# Designing a minibinder against the toxin RelE

A tyrosine near the end of the chain is the only aromatic residue in this site on the addiction module toxin RelE. Around it lie helices, loops and a short strand near the N-terminus. The binder is an 82-residue miniprotein. All structures here are computed, and every effect on binding is judged from those models, without measurement.

Target sequence: MNTVVELPEFIKRASKLLDDTERERLIMYLATNPLAGVLLRGTGGIRKLRWKRQNAGKSSGVRVIYYYHDSRYPLFLLTLFGKSEKTNISPAERSILAKLTKILLEEYQQRQ

Starting binder: SRRERFFRYVYRFLEEFGVPLFRATREGFSFDVYYVVLPESRTSFYIVLISRRGRGPFAVEIFKSMREVWRLIENAEEIARR

Backbone model:
């Protein structure tokens, strides 16, 4: 089962969009299903997952942006959007995120 | 409880002096990682709050290096033996 790491932007947005129970369910789901999200081309492994909130009263789920390389590395939760928010990651944002993934891998590789 | 009072004190310290870095979840444990730099001496260290799934923290660990933080996280299954 993969280690799941929540980065600061994800933590901030998740506190507004998910209750603790839903957040834990999302983390557990991705820990066991790291390839569930759709791969975003040109990003080096960034995926987008539509996550349905179990608690009633919300019109739609959230969009989870995460990075997964393979089972040797943590799954990195990068950010989160509500359905009414921007759903597209611009070409400029994709480029920035691709650079971030290289940094995340290198930092993790040097932890030993 | 005394334990809840202790962690309220820890959270107050982190609110004033801690920089949140990330949260990791592994083997049913959560690790909230903070970085602290003391203003005058520039002494720095990491504080890790350890929680079981769906519960508040039950332990605090302090390390000088991120390498030690990752060792704690990567060996999460050993925490269950306690």
């Amino acid at each position: 089962m993969n280690t799941v790491v929540e980065l600061p932007e994800f933590i901030k947005r998740a506190s507004k969009l998910l209750d603790d129970t839903e957040r834990e369910r999302l983390i557990m789901y991705l820990a066991t299903n790291p390839l569930a999200g759709v791969l975003l081309r040109g990003t080096g492994g960034i995926r987008k997952l539509r996550w349905k909130r179990q608690n009633a009263g919300k019109s739609s789920g959230v969009r989870v942006i995460y990075y997964y390389h393979d089972s040797r590395y943590p799954l990195f939760l990068l950010t989160l959007f509500g359905k009414s928010e921007k759903t597209n990651i611009s070409p400029a944002e994709r480029s920035i995120l691709a650079k971030l993934t290289k940094i995340l891998l290198e930092e993790y590789q040097q932890r030993q | 409880s005394r334990r809840e009072r202790f962690f309220r004190y820890v959270y107050r310290f982190l609110e004033e002096f801690g920089v949140p870095l990330f949260r990791a979840t592994r083997e049913g444990f959560s690790f909230d990682v903070y970085y602290v730099v003391l203003p005058e001496s520039r002494t720095s260290f990491y504080i890790v709050l350890i929680s079981r799934r769906g519960r508040g923290p039950f332990a605090v660990e302090i390390f000088k290096s991120m390498r030690e933080v990752w060792r704690l996280i990567e060996n999460a299954e050993e925490i269950a033996r306690r």

Each round makes paired replacements in the template, the best design so far, and is compared with it.

## Round 1

How would you rate Arg53Val/Glu61Arg: does it help, hurt or make no difference?

It hurts predicted binding badly. In the starting binder, loop residue Arg53 lies against the target's Glu24, while Glu61, on the fourth strand, has no consistent contact. Valine may be too short to reach that target helix, but the charge reversal at 61 could also matter. The variant has no reliable pose to inspect, and the template stays.

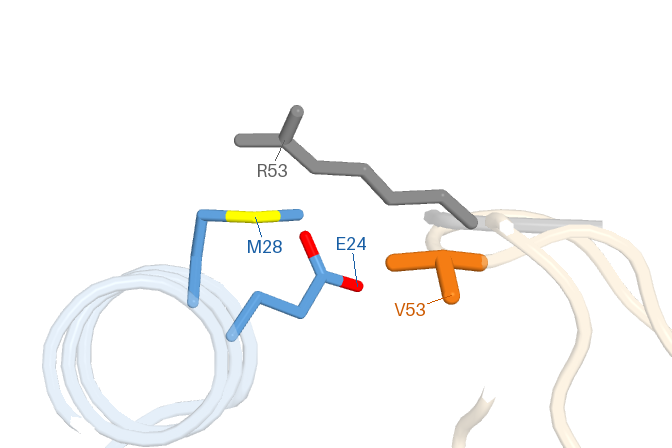
Arg53Val near target Glu24 and Met28, with the old side chain gray, the new one orange and target residues blue. Each close-up shows one of several predicted models, with close polar atoms joined by dashes; some don't hold up in repeat predictions, and the text doesn't count them.

## Round 2

Does Phe22Tyr/Ala24Asp raise binding?

It doesn't; predicted binding falls sharply. Both positions are on the binder's first strand, where Phe22 rests on target Val5 and Ala24 grazes Thr3, Val4 and Val5. A hydroxyl and a charge may be costly to bury beside these valines, though no dependable complex emerges to confirm it. Neither replacement is kept.

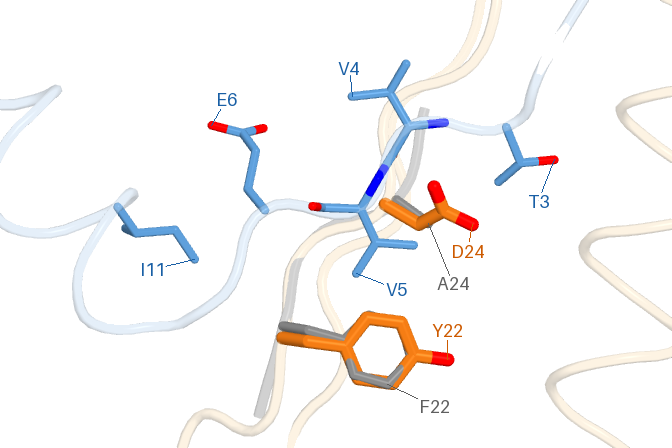
Phe22Tyr/Ala24Asp laid onto the earlier pose, beside target Thr3, Val4, Val5, Glu6 and Ile11.

## Round 3

Should I prioritize Ser44Thr/Glu74Asp when choosing which binders to make?

Yes; predicted binding rises, and this becomes the template. On the binder's second helix, Asp74 keeps the hydrogen bond to target Tyr108 and the salt bridge to Arg111 that glutamate made. Position 44, on the third strand, has no lasting target contact either way. A shorter, less flexible acid might hold these partners more easily, but the unchanged contacts do not explain the gain or assign it to either replacement.

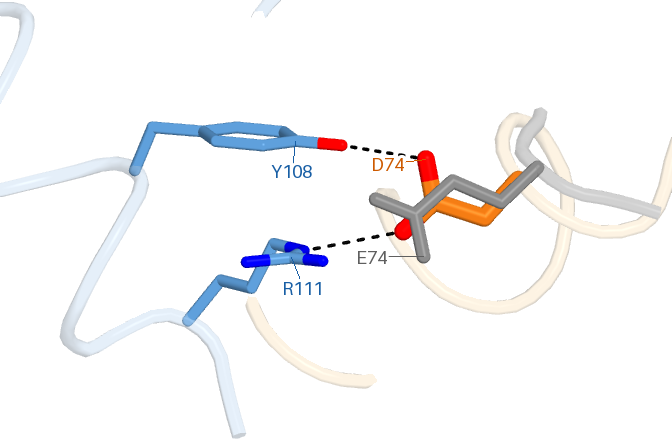
Glu74Asp with target Tyr108 and Arg111.

## Round 4

What's the binding verdict on Gly54Arg/Trp70Gln?

Unfavorable: much weaker predicted binding. The backbone of binder loop residue Gly54 hydrogen-bonds to target Glu24, and Trp70, on the second helix, nestles against Val5, Pro74, Tyr108 and Arg111. Glutamine lacks that broad ring surface, and arginine may restrict a loop shape that glycine allows. The variant cannot be placed with confidence and is dropped.

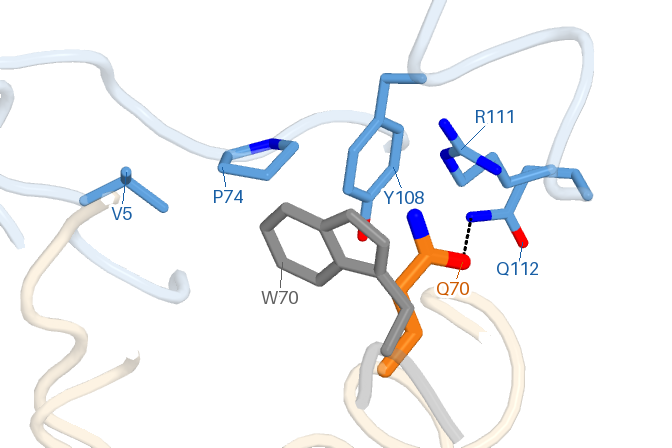
Trp70Gln among target Val5, Pro74, Tyr108, Arg111 and Gln112.

## Round 5

Does binding get better or worse with Ala24Val/Asp74Leu?

Much worse, the model predicts. Leucine cannot supply binder Asp74's hydrogen bond to target Tyr108 or its salt bridge to Arg111. Valine also adds a branch where Ala24 skims the target strand. Either could account for the lack of a convincing pose, and the template is unchanged.

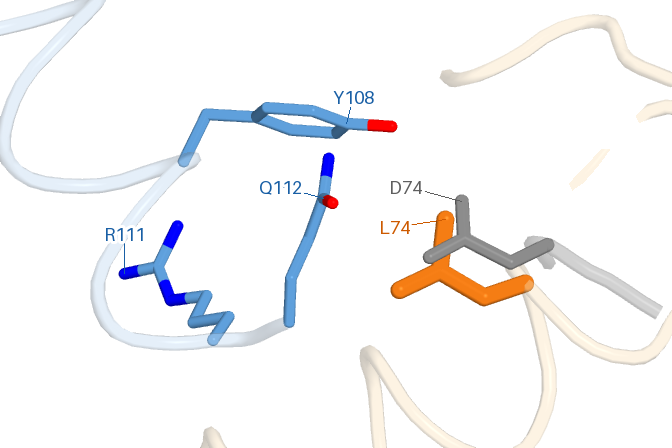
Asp74Leu beside target Tyr108, Arg111 and Gln112.

## Round 6

Does Arg67Asp/Ile73Leu help, hurt or leave binding alone?

It is predicted to hurt greatly. From the binder's second helix, Arg67 lies along target Arg111 and Gln112 and hydrogen-bonds to the Gln112 backbone, while Ile73 only brushes Thr3. Aspartate has neither arginine's reach nor its donor groups, making it the likelier cause. No reliable pose supports that inference, and the pair is discarded.

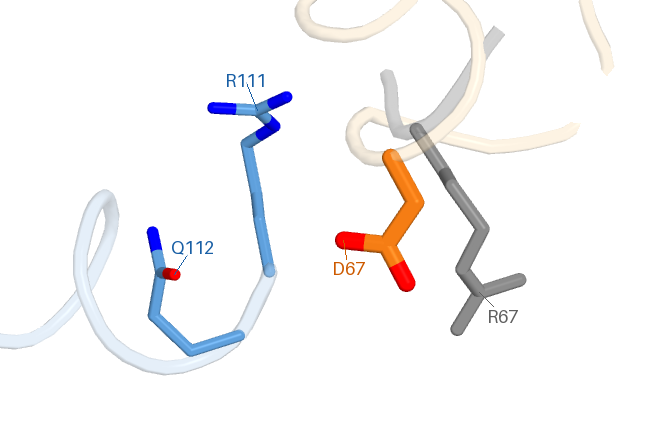
Arg67Asp near target Arg111 and Gln112.

## Round 7

Would Leu21Trp/Arg23Asp strengthen binding?

No; predicted binding drops steeply. Binder Arg23 pairs its backbone with target Glu6 and forms a salt bridge to it, despite sitting near the target's own Arg23. Aspartate keeps the backbone bond and touches Ile11, but now brings a negative charge up to Glu6, a plausible source of the loss. Binder position 21 only grazes target Pro8, as leucine or tryptophan. The template stands.

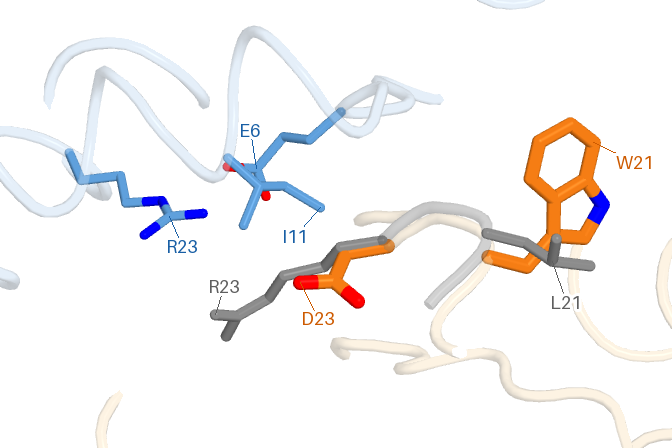
Leu21Trp/Arg23Asp with target Glu6, Ile11 and Arg23.

## Round 8

Should Ala24Met/Arg67Thr be a priority to make?

No; predicted binding falls a long way, so it is set aside. Binder Met24 presses on target Thr3 and Val5, which alanine hardly touched. Thr67 only skims Gln112, giving up arginine's packing and hydrogen bond. Elsewhere, binder Gly54 loses its bond to target Glu24, Trp70 its contact with Val5, and Asp74 its bond to Tyr108. The methionine may wedge the surfaces apart, or the helix may shift without Arg67.

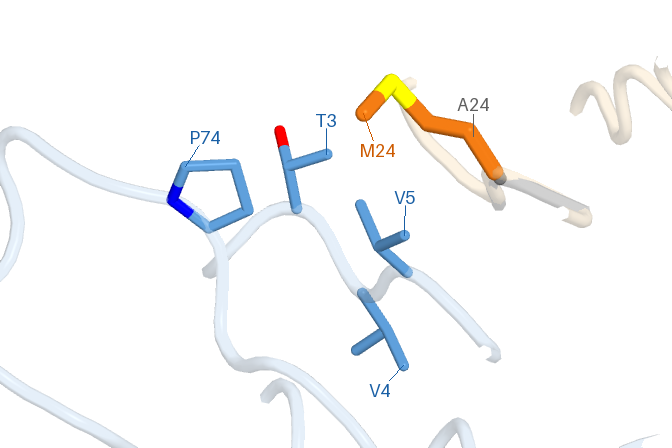
Ala24Met against target Thr3, Val4, Val5 and Pro74.

## Round 9

What's the verdict on Arg26Glu/Gly54Asn?

Strongly unfavorable for predicted binding. Arg26, on the binder's first strand, lies against target Thr3 and hydrogen-bonds to it. Glutamate shortens that side chain and reverses its charge, while asparagine may constrain the loop where Gly54 meets target Glu24. Without a trustworthy pose, these remain guesses. Neither replacement goes forward.

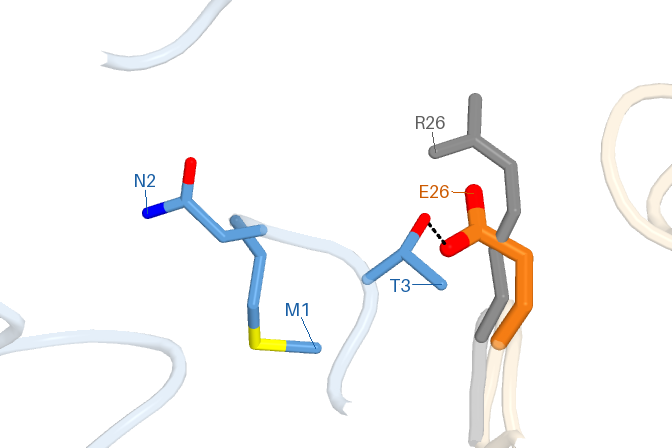
Arg26Glu near target Met1, Asn2 and Thr3.

## Round 10

Can you tell me whether Leu21Phe/Arg26Lys binds better or worse?

Worse, most likely, though the predicted loss is smaller than in round 9. Binder Lys26 still rests on target Thr3 but loses the hydrogen bond, and Phe21 grazes Pro8 as leucine did. This suggests that positive charge alone cannot stand in for arginine's flat, hydrogen-bonding tip, although the phenylalanine may contribute. The template is retained.

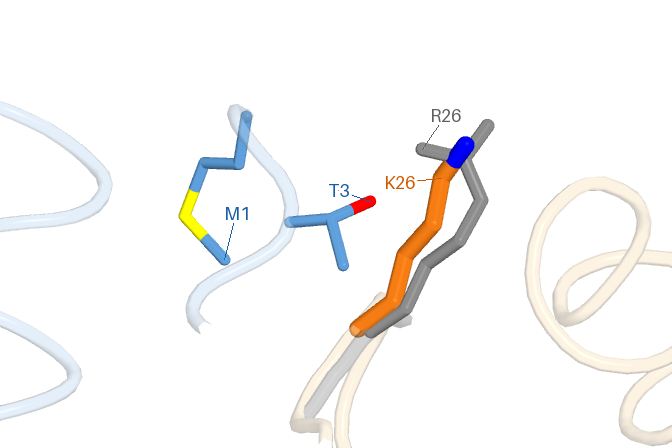
Arg26Lys with target Met1 and Thr3.

## Round 11

How does Arg26Val/Arg67Asn rate: helpful, harmful or neutral?

Very harmful to predicted binding. Binder Val26 touches target Asn2 as well as Thr3, but its side chain cannot hydrogen-bond. Asn67 keeps contact with Arg111 and loses Gln112. The added packing apparently cannot make up for the bonds both arginines provided, and the variant is dropped.

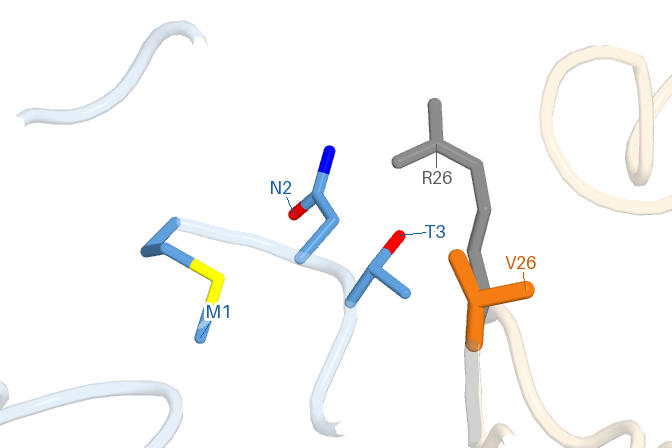
Arg26Val beside target Met1, Asn2 and Thr3.

## Round 12

Does Thr25Ile/Trp70Ile raise binding?

It doesn't; it is expected to lower it greatly. Binder Thr25 pairs its backbone with target Val4 and leans on Ile27, a role isoleucine could in principle fill. At binder position 70, isoleucine is nonpolar but probably too small to span Val5, Pro74, Tyr108 and Arg111. No dependable pose separates the two effects, and the template stays.

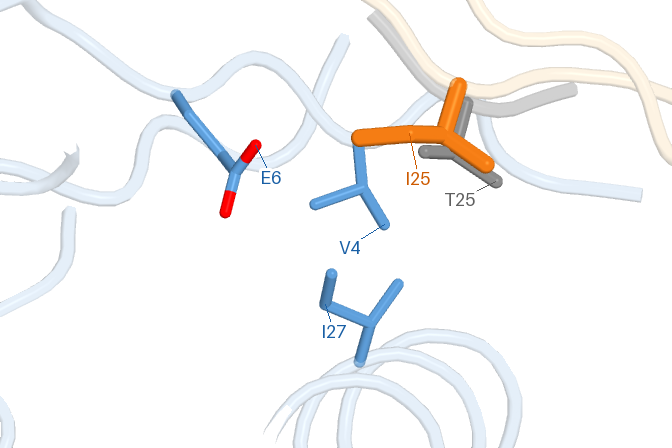
Thr25Ile near target Val4, Glu6 and Ile27.

## Round 13

Should I prioritize Arg53Trp/Arg55Gly?

Yes; predicted binding improves, and both replacements enter the template. Before the change, binder Arg53 only brushes target Glu24 and Met28. Trp53 settles against Glu24 and Ile27, where its ring can cover nonpolar surface on the helix. Position 55 has no lasting contact before or after, and Gly54's backbone bond to Glu24 disappears. The new packing plausibly outweighs that loss, though Gly55 may also help the loop adjust.

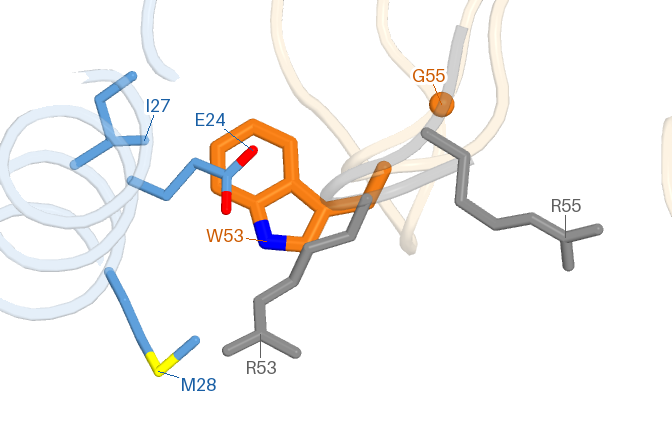
Arg53Trp/Arg55Gly with target Glu24, Ile27 and Met28.

## Round 14

What's the binding verdict on Arg26Gln/Trp70Phe?

Unfavorable, with far weaker predicted binding. Glutamine is polar but shorter than the binder arginine that bonds to target Thr3. Phenylalanine is aromatic but may cover too little of Trp70's patch of Val5, Pro74, Tyr108 and Arg111. The model finds no convincing complex even with these mild changes, and neither is kept.

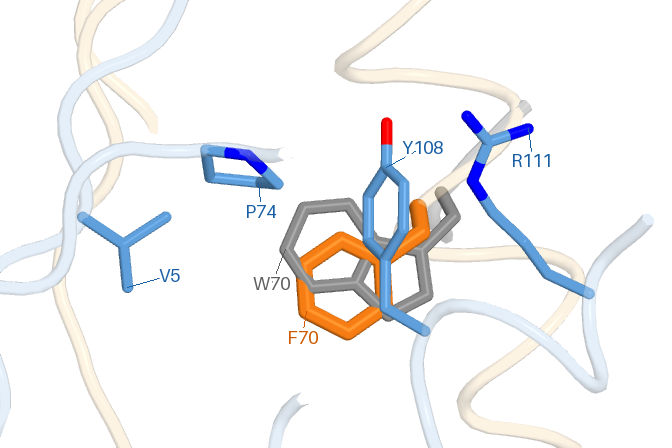
Trp70Phe among target Val5, Pro74, Tyr108 and Arg111.

## Round 15

Is binding better or worse with Phe17Tyr/Met66Tyr?

Worse, according to the prediction. Neither binder Phe17, on the first helix, nor Met66, on the second, touches the target consistently. Tyr17 does not either, and Tyr66 merely grazes target Glu107. These contacts do not explain the decline; the binder's own packing may be disturbed. The template is unchanged.

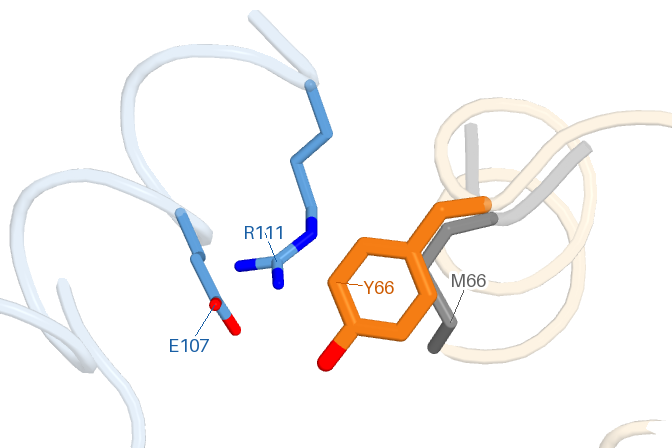
Met66Tyr near target Glu107 and Arg111.

## Round 16

Does Trp53Lys/Ile73Asn help, hurt or do neither?

It hurts predicted binding severely. Lysine could attract target Glu24, but gives up the binder ring that rests on Glu24 and Ile27. Asparagine puts a polar group where Ile73 skims target Thr3 and may help pack the binder's helix. No reliable pose shows which matters more, and both are discarded.

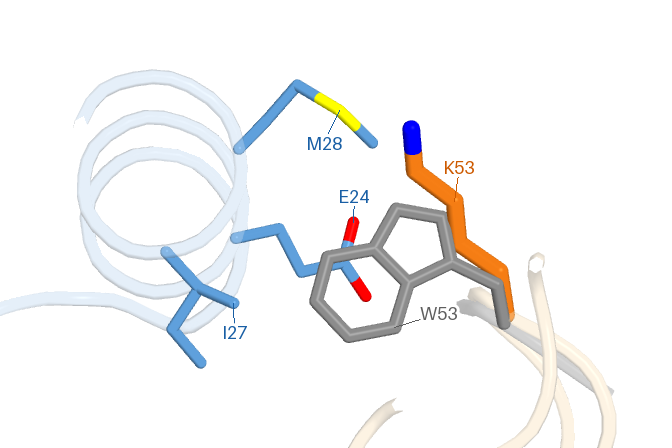
Trp53Lys beside target Glu24, Ile27 and Met28.

## The best design

The best design is the round 13 template, carrying Ser44Thr/Arg53Trp/Arg55Gly/Glu74Asp. Its modelled interface is confident, and its predicted binding is far better than the starting binder's.

Final binder: SRRERFFRYVYRFLEEFGVPLFRATREGFSFDVYYVVLPESRTTFYIVLISRWGGGPFAVEIFKSMREVWRLIDNAEEIARR

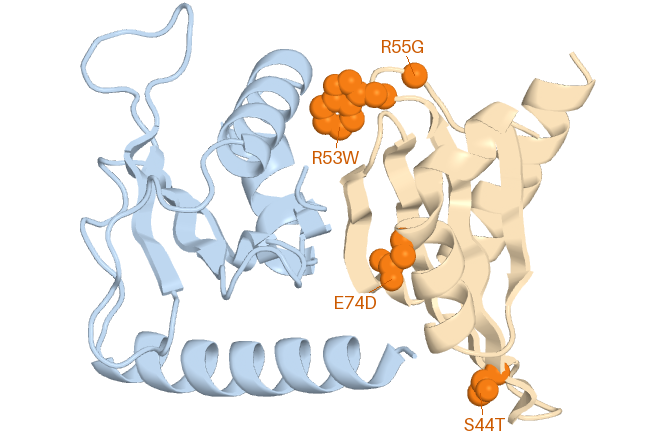
The whole final complex, with the target pale blue, the binder pale orange and side chains that differ from the start as orange spheres.

## What RelE wants from a binder

Because replacements always come in pairs, each preference is an inference. The predictions favor a binder strand paired with the target's N-terminal strand, through the backbones of Arg23 and Thr25 to target Glu6 and Val4. Along it, they favor Phe22 on Val5, a positive side chain at 23 for Glu6, a small alanine at 24, and arginine at 26 to bond with Thr3.

On the binder's second helix, they favor Arg67 reaching the target's Gln112 backbone, tryptophan at 70 across Val5, Pro74, Tyr108 and Arg111, and an acid at 74 for Tyr108 and Arg111. In the loop, they favor a broad ring at 53 against target Glu24 and Ile27, followed by glycines.

The models disfavor an acid facing target Glu6, bulk or charge at binder position 24, and a nonpolar residue at 74. They also argue against replacing Gly54, or shrinking Arg26, Trp53, Arg67 or Trp70, even to chemically similar side chains.